Variants of a minibinder against a PPOX class F420-dependent oxidoreductase

The target was a PPOX class F420-dependent oxidoreductase from Actinomycetota, with the sequence: MAIYENQYVSITTYTKDGSEKNCPIWIVGLDNKELGFTTDSTSWKVRRISHTPRVELRPCDSRGNVVEGTEVVSGFARLVSGHEFQTVHDAVKAKYGFQFSLIVFLGGIKNFFRKVSSSSCGVIITVD

The starting design was a 63-residue minibinder: MSLFEKFYNFLVRSKEEGKFMELVRQYAIGQGFDPDDPDNPFNLYSEDQLFDLFIKELKRQFQ

Computed backbone of the complex, before any changes:
Amino acid sequence: MAIYENQYVSITTYTKDGSEKNCPIWIVGLDNKELGFTTDSTSWKVRRISHTPRVELRPCDSRGNVVEGTEVVSGFARLVSGHEFQTVHDAVKAKYGFQFSLIVFLGGIKNFFRKVSSSSCGVIITVD
Amino acid sequence: MSLFEKFYNFLVRSKEEGKFMELVRQYAIGQGFDPDDPDNPFNLYSEDQLFDLFIKELKRQFQ
């Protein structure tokens, strides 16, 4: 089962001092051994990827509990915008359907909690 | 049925079935937040407060 066939994967990103941080993400497959996800531009994982592009992925449930017996998929992440962002965004929309549409439509809720608006950005992962 | 009614009924059904907080978690994941981050503002509000916020935003989008 390819990793992008899972509903959730846990992404490991690294702090500057080398500590691991894990959280669940929605994942999609792209061409040429690439994976993608969209995320919030202000998130800590974006900051960590910006200084340390090395990431690891493992299938997980919505609670971030890694699926036992699965292997780590490792790669390098890069932040994308413009055309590449739209490619990732469209793939996420296609995979997650109605749930994604509702979440995008209700995107204004996160701004209720923040005084500074944020935007989505894309991440593309090149698998080893 | 209209898009508003589809979303509204989905939110109401989720709450009636006891699944709304799981939906909130999935919303955070889909928006790119870590749902377990102590800075995640959704953790500061009750289920009822969050449901009212989701309904309010839905209505705002269709005004």

All structures and changes in binding described here came from computation, not experiment.

The first mutant combined G30Y and Q31Y in the binder's second helix. Gly30 only grazed target Trp26 and Ile103, while Gln31 lay against Ile103 and hydrogen-bonded to its backbone and to target Lys110. Computed binding went up sharply, and both mutations were kept. Tyr30 reached target Phe100, Ile103 and Val104 and hydrogen-bonded to Ser120. Tyr31 retained the backbone bond and rested on target Ile103, Gly107 and Lys110. Covering more nonpolar surface probably helped, although the two contributions could not be separated.

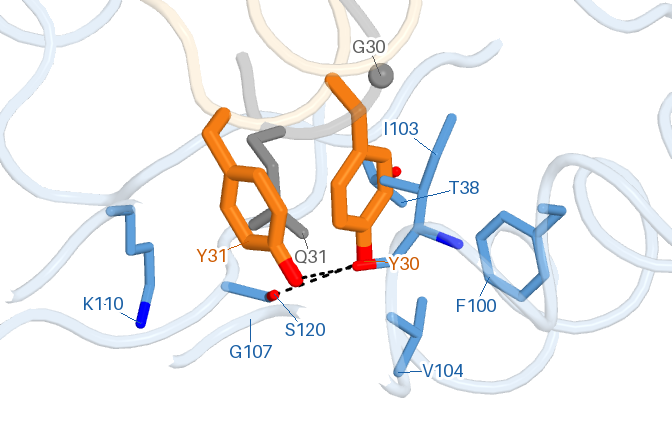
G30Y and Q31Y beside target Phe100, Ile103, Val104 and Lys110, with old side chains gray, new ones orange and target residues blue. The close-ups each come from a single predicted structure, whose polar contacts are dashed; the text counts only contacts that most of the models share.

F7W and Y27I were then made on this background. Phe7, in the binder's first helix, touched target Phe98, Leu102 and Phe105. Tyr27, in the second, lay among target Ile103, Leu106, Ile109 and Lys110 and hydrogen-bonded to the backbone there. Computed binding fell steeply, and the pair was discarded. Trp7 exchanged target Phe105 for Ser101, while Ile27 reached only Ile103. The shorter isoleucine, lacking both ring and hydroxyl, was the likelier cause.

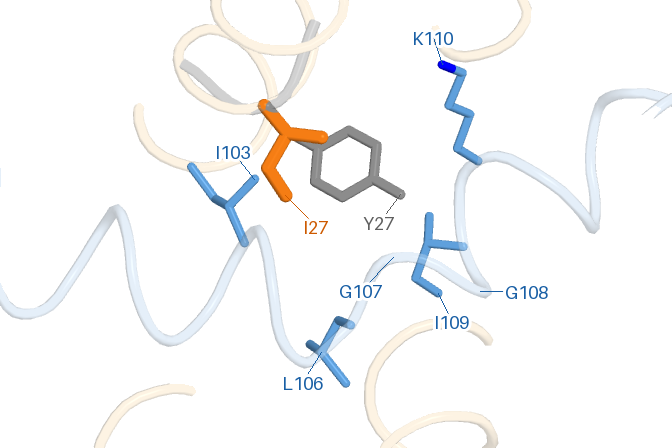
Y27I with target Ile103, Leu106, Ile109 and Lys110.

The single mutation L23F altered a second-helix leucine that contacted target Ile103. It raised computed binding and was carried forward. Phe23 touched target Leu102 as well as Ile103, suggesting that the broader ring covered this hydrophobic stretch of helix more fully.

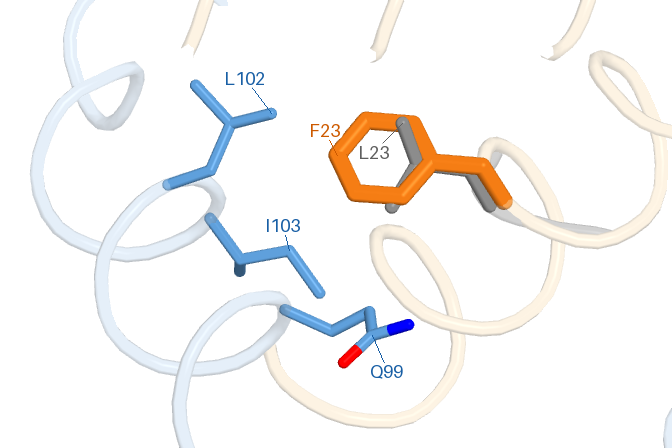
L23F with target Gln99, Leu102 and Ile103.

The next mutant paired E22V with Y27D in the same binder helix. Glu22 hydrogen-bonded to target Tyr8 and Ser62, and Tyr27 still lay along the target helix between Ile103 and Lys110. A large drop in computed binding followed, and neither mutation was kept. The mutant could not be placed reliably on the target, so its contacts were unknown. A short, charged aspartate would plausibly suit the largely nonpolar site poorly, but losing Glu22 may also have mattered.

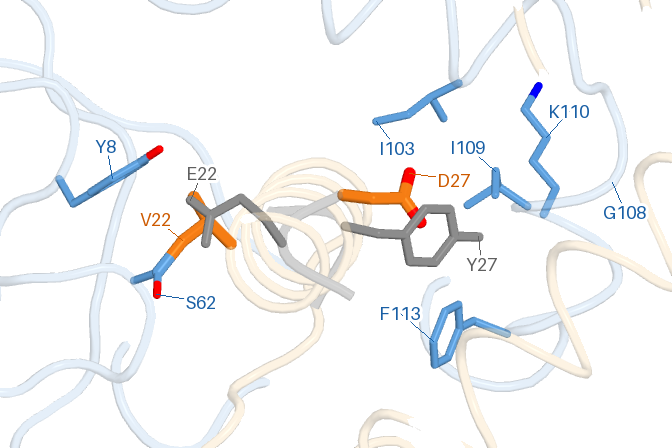
E22V and Y27D with target Tyr8, Ser62, Ile103, Ile109 and Lys110.

F33L and L58Y changed a binder loop residue that touched target Lys110, Phe113 and Arg114, and a third-helix residue that touched target Phe105 and Leu106. Computed binding was essentially unchanged, so the best design so far stood. Leu33 retained only target Arg114, and Tyr58 only Phe105. New contacts from the binder's first helix to target Phe98 and Phe105 may have offset these losses.

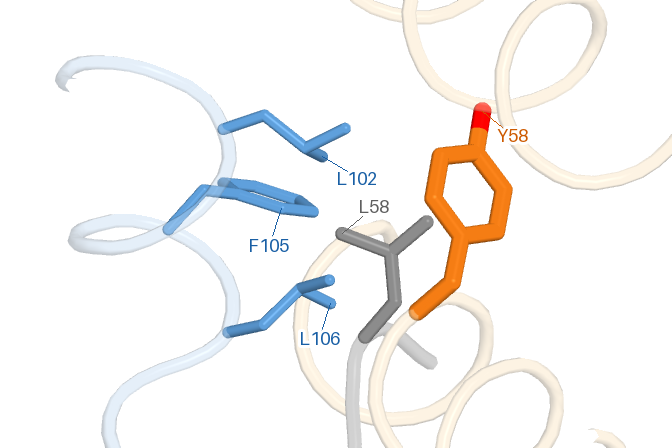
L58Y with target Leu102, Phe105 and Leu106.

Another mutant carried P41S and E57D. Pro41, in the binder's loop, rested on target Phe113, and Glu57, in the third helix, lay against target Leu106, Gly108 and Ile109. Computed binding held level, and the pair was set aside. Ser41 hydrogen-bonded to the backbone of target Phe113, while Asp57 still reached Leu106 and Ile109, so each replacement appeared to stand in adequately.

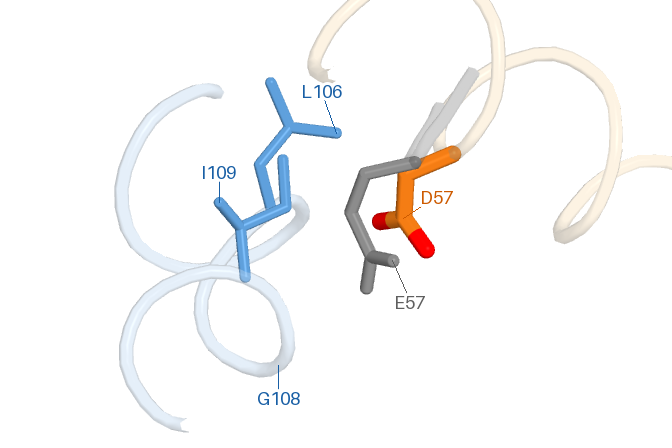
E57D with target Leu106, Gly108 and Ile109.

F7Y was tested together with D34E. Binder Phe7 then contacted target Phe98, Ser101, Leu102 and Phe105, whereas the loop residue Asp34 touched only target Cys23. Computed binding went up, making this the best design so far. Tyr7 kept the same partners except Ser101. Glu34 stayed against target Cys23, formed salt bridges with Lys45 and Arg48, and hydrogen-bonded to the Lys45 backbone. The longer acid probably reached these basic residues more easily, though neither mutation was tested alone.

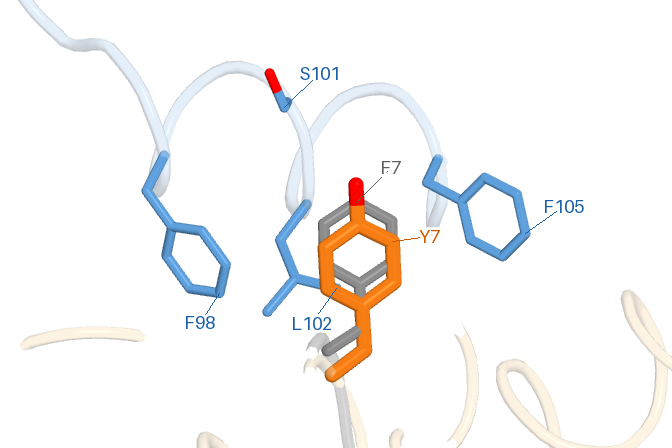
F7Y with target Phe98, Ser101, Leu102 and Phe105.

F10Y added a hydroxyl to a first-helix ring that sat against target Phe98 and Leu102. There was little movement in computed binding, and Phe10 was retained. Tyr10 preserved those contacts and hydrogen-bonded to target Gln99, a bond that may only have repaid the cost of taking the polar groups out of water.

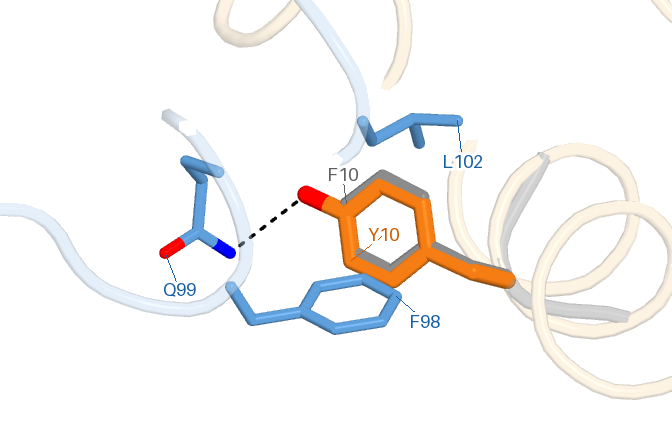
F10Y with target Phe98, Gln99 and Leu102.

E22L and E57N removed negative charges from the binder. Glu22 had hydrogen-bonded to target Tyr8 and Ser62, and Glu57 had touched target Leu106, Gly108 and Ile109. The pair lowered computed binding and was dropped. Leu22 scarcely met the former hydrogen-bond partners, and Asn57 kept only target Ile109. Either the lost polar bonds or the reduced packing could have been responsible.

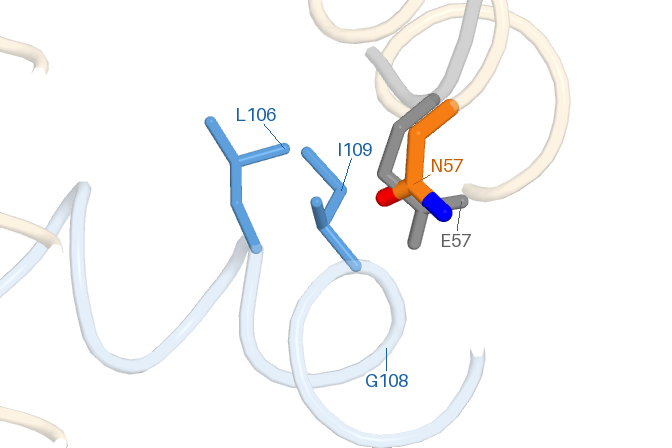
E57N with target Leu106, Gly108 and Ile109.

D37A and F62N replaced a binder loop aspartate that hydrogen-bonded to target Trp44 and a third-helix phenylalanine that leaned on target Phe105. Computed binding stayed about where it was, and the mutations were not adopted. Ala37 only brushed Trp44, and Asn62 had no persistent partner. Binder Asp39 now bonded to Trp44, which may have compensated, and the Phe62 contact seemed dispensable.

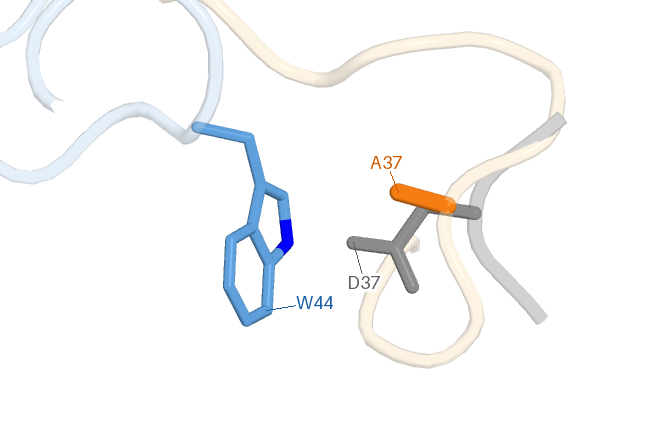
D37A with target Trp44.

In the binder's third helix, L53M changed a leucine that touched target Phe113. This made no appreciable difference to computed binding, and leucine stayed. Met53 met the same ring, as might be expected of a nonpolar side chain of similar size.

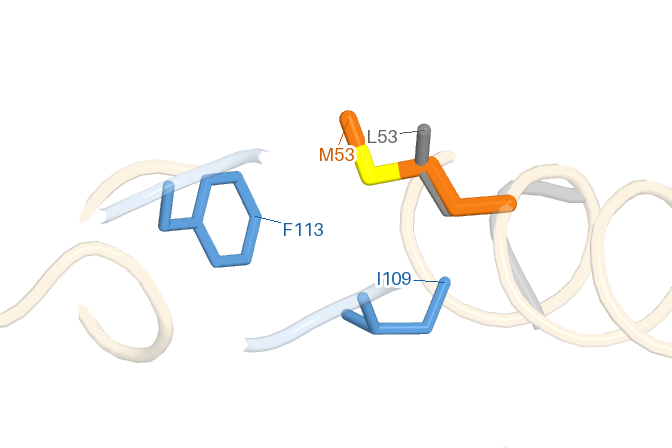
L53M with target Ile109 and Phe113.

K6Q was combined with Y30V. Lys6, in the binder's first helix, made marginal contact with target Phe98, while Tyr30 now lay against target Trp26, Phe100, Ile103 and Val104. Computed binding remained comparable, and the best design so far was unaltered. Gln6 was equally peripheral, and Val30 kept the tyrosine's partners except Val104. A smaller hydrophobic residue apparently covered enough of this patch.

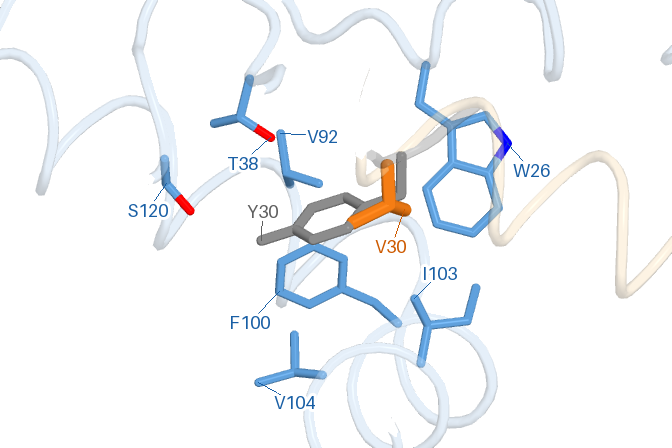
Y30V with target Trp26, Phe100, Ile103 and Val104.

F23Y and G32S each introduced a hydroxyl. Binder Phe23 touched target Gln99, Leu102 and Ile103, and the backbone of Gly32, in the binder's loop, hydrogen-bonded to target Lys45. Computed binding went down, so both were rejected. Tyr23 added bonds to the target backbone at Gln99 and Ile103, and Ser32 bonded to target Thr39 and the Asp40 backbone. However, binder Glu34 lost its packing and backbone bond with Lys45. Serine may have shifted the loop, or the new bonds may not have covered the cost of burying hydroxyls.

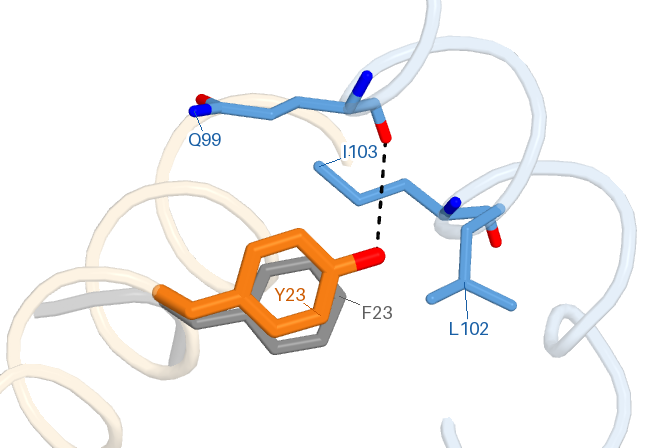
F23Y with target Gln99, Leu102 and Ile103.

L50R and L58F both lay in the binder's third helix, where Leu50 had no consistent target contact and Leu58 touched target Phe105 and Leu106. Computed binding dropped markedly, and both leucines were retained. Arg50 also lacked a steady partner, Phe58 touched only Phe105, and binder Phe42 lost contact with target Ile109 and Phe113. Since tyrosine had been tolerated at position 58 in another pairing, arginine may have disturbed the binder's own packing, but the contacts did not establish a cause.

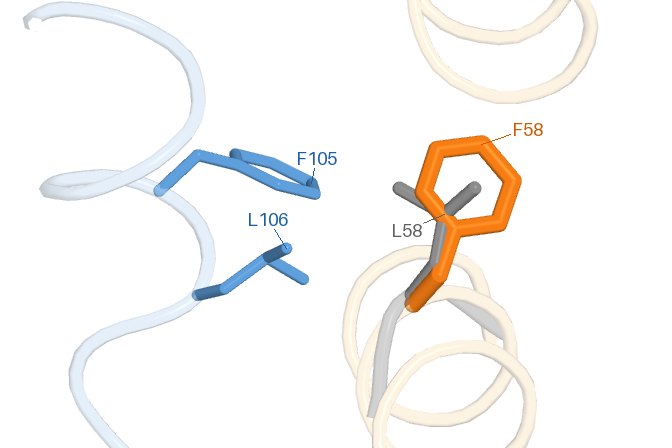
L58F with target Phe105 and Leu106.

Y30V was also made alone, removing the binder ring that lay on target Trp26, Phe100, Ile103 and Val104. Computed binding hardly moved, and Tyr30 was kept. Valine again reached all but Val104, supporting the inference that nonpolar contact here did not require an aromatic ring.

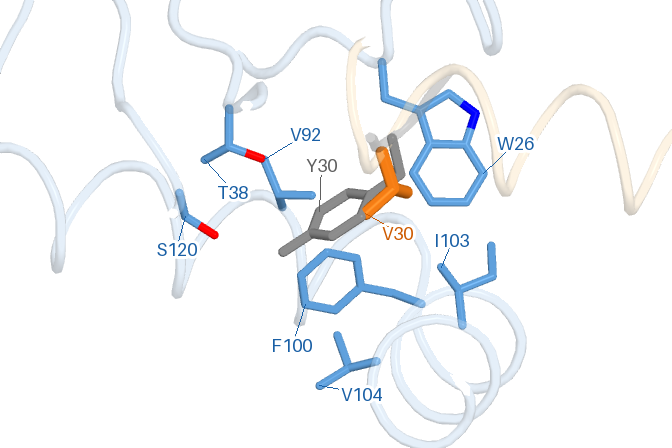
Y30V among target Trp26, Phe100, Ile103, Val104 and Ser120.

Y7L replaced the first-helix tyrosine that contacted target Phe98, Leu102 and Phe105. The result was no real change in computed binding, and the mutation was not carried forward. Leu7 touched the same residues, implying that neither ring nor hydroxyl was needed and pointing indirectly to D34E as the source of the earlier gain.

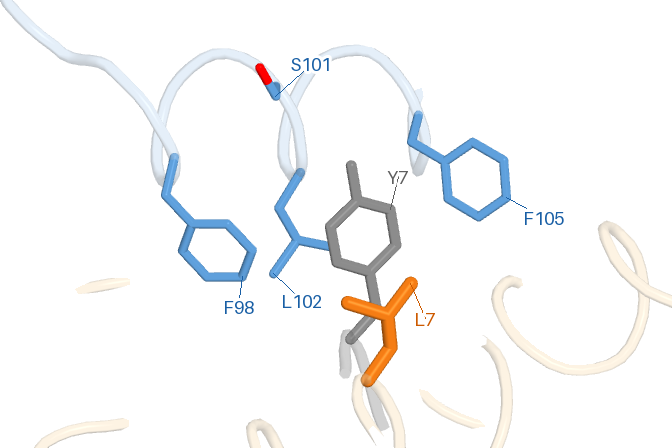
Y7L with target Phe98, Leu102 and Phe105.

The best design overall carried F7Y, L23F, G30Y, Q31Y and D34E. Its interface was modelled with confidence, and its computed binding was far above that of the starting design.

Its sequence was: MSLFEKYYNFLVRSKEEGKFMEFVRQYAIYYGFEPDDPDNPFNLYSEDQLFDLFIKELKRQFQ

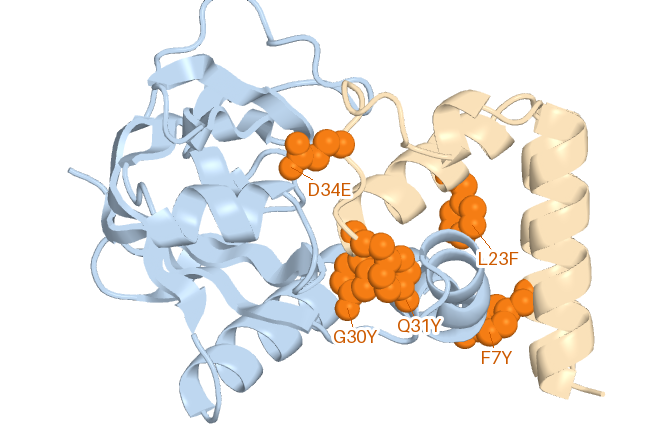
The whole final complex, with the target pale blue, the binder pale orange and side chains that differ from the start as orange spheres.

Taken together, the predictions favored broad hydrophobic coverage of the target's helical stretch from Phe98 to Phe113, centered on the binder's second helix. There they preferred phenylalanine to leucine at position 23, and favored designs with tyrosines at 27 and 31, which combined packing with hydrogen bonds to the target backbone. Binder positions 7, 30 and 53 accepted different side chains that preserved nonpolar contact. Around this core, the favored designs had glutamate at 34, within reach of target Lys45 and Arg48, and glutamate at 22, bonded to target Tyr8 and Ser62.

The predictions argued most consistently against shortening binder Tyr27 or making Glu22 nonpolar, although those changes were only tested in pairs. They also disfavored L50R with L58F, and F23Y with G32S. Extra hydrogen bonds alone were no assurance of higher computed binding.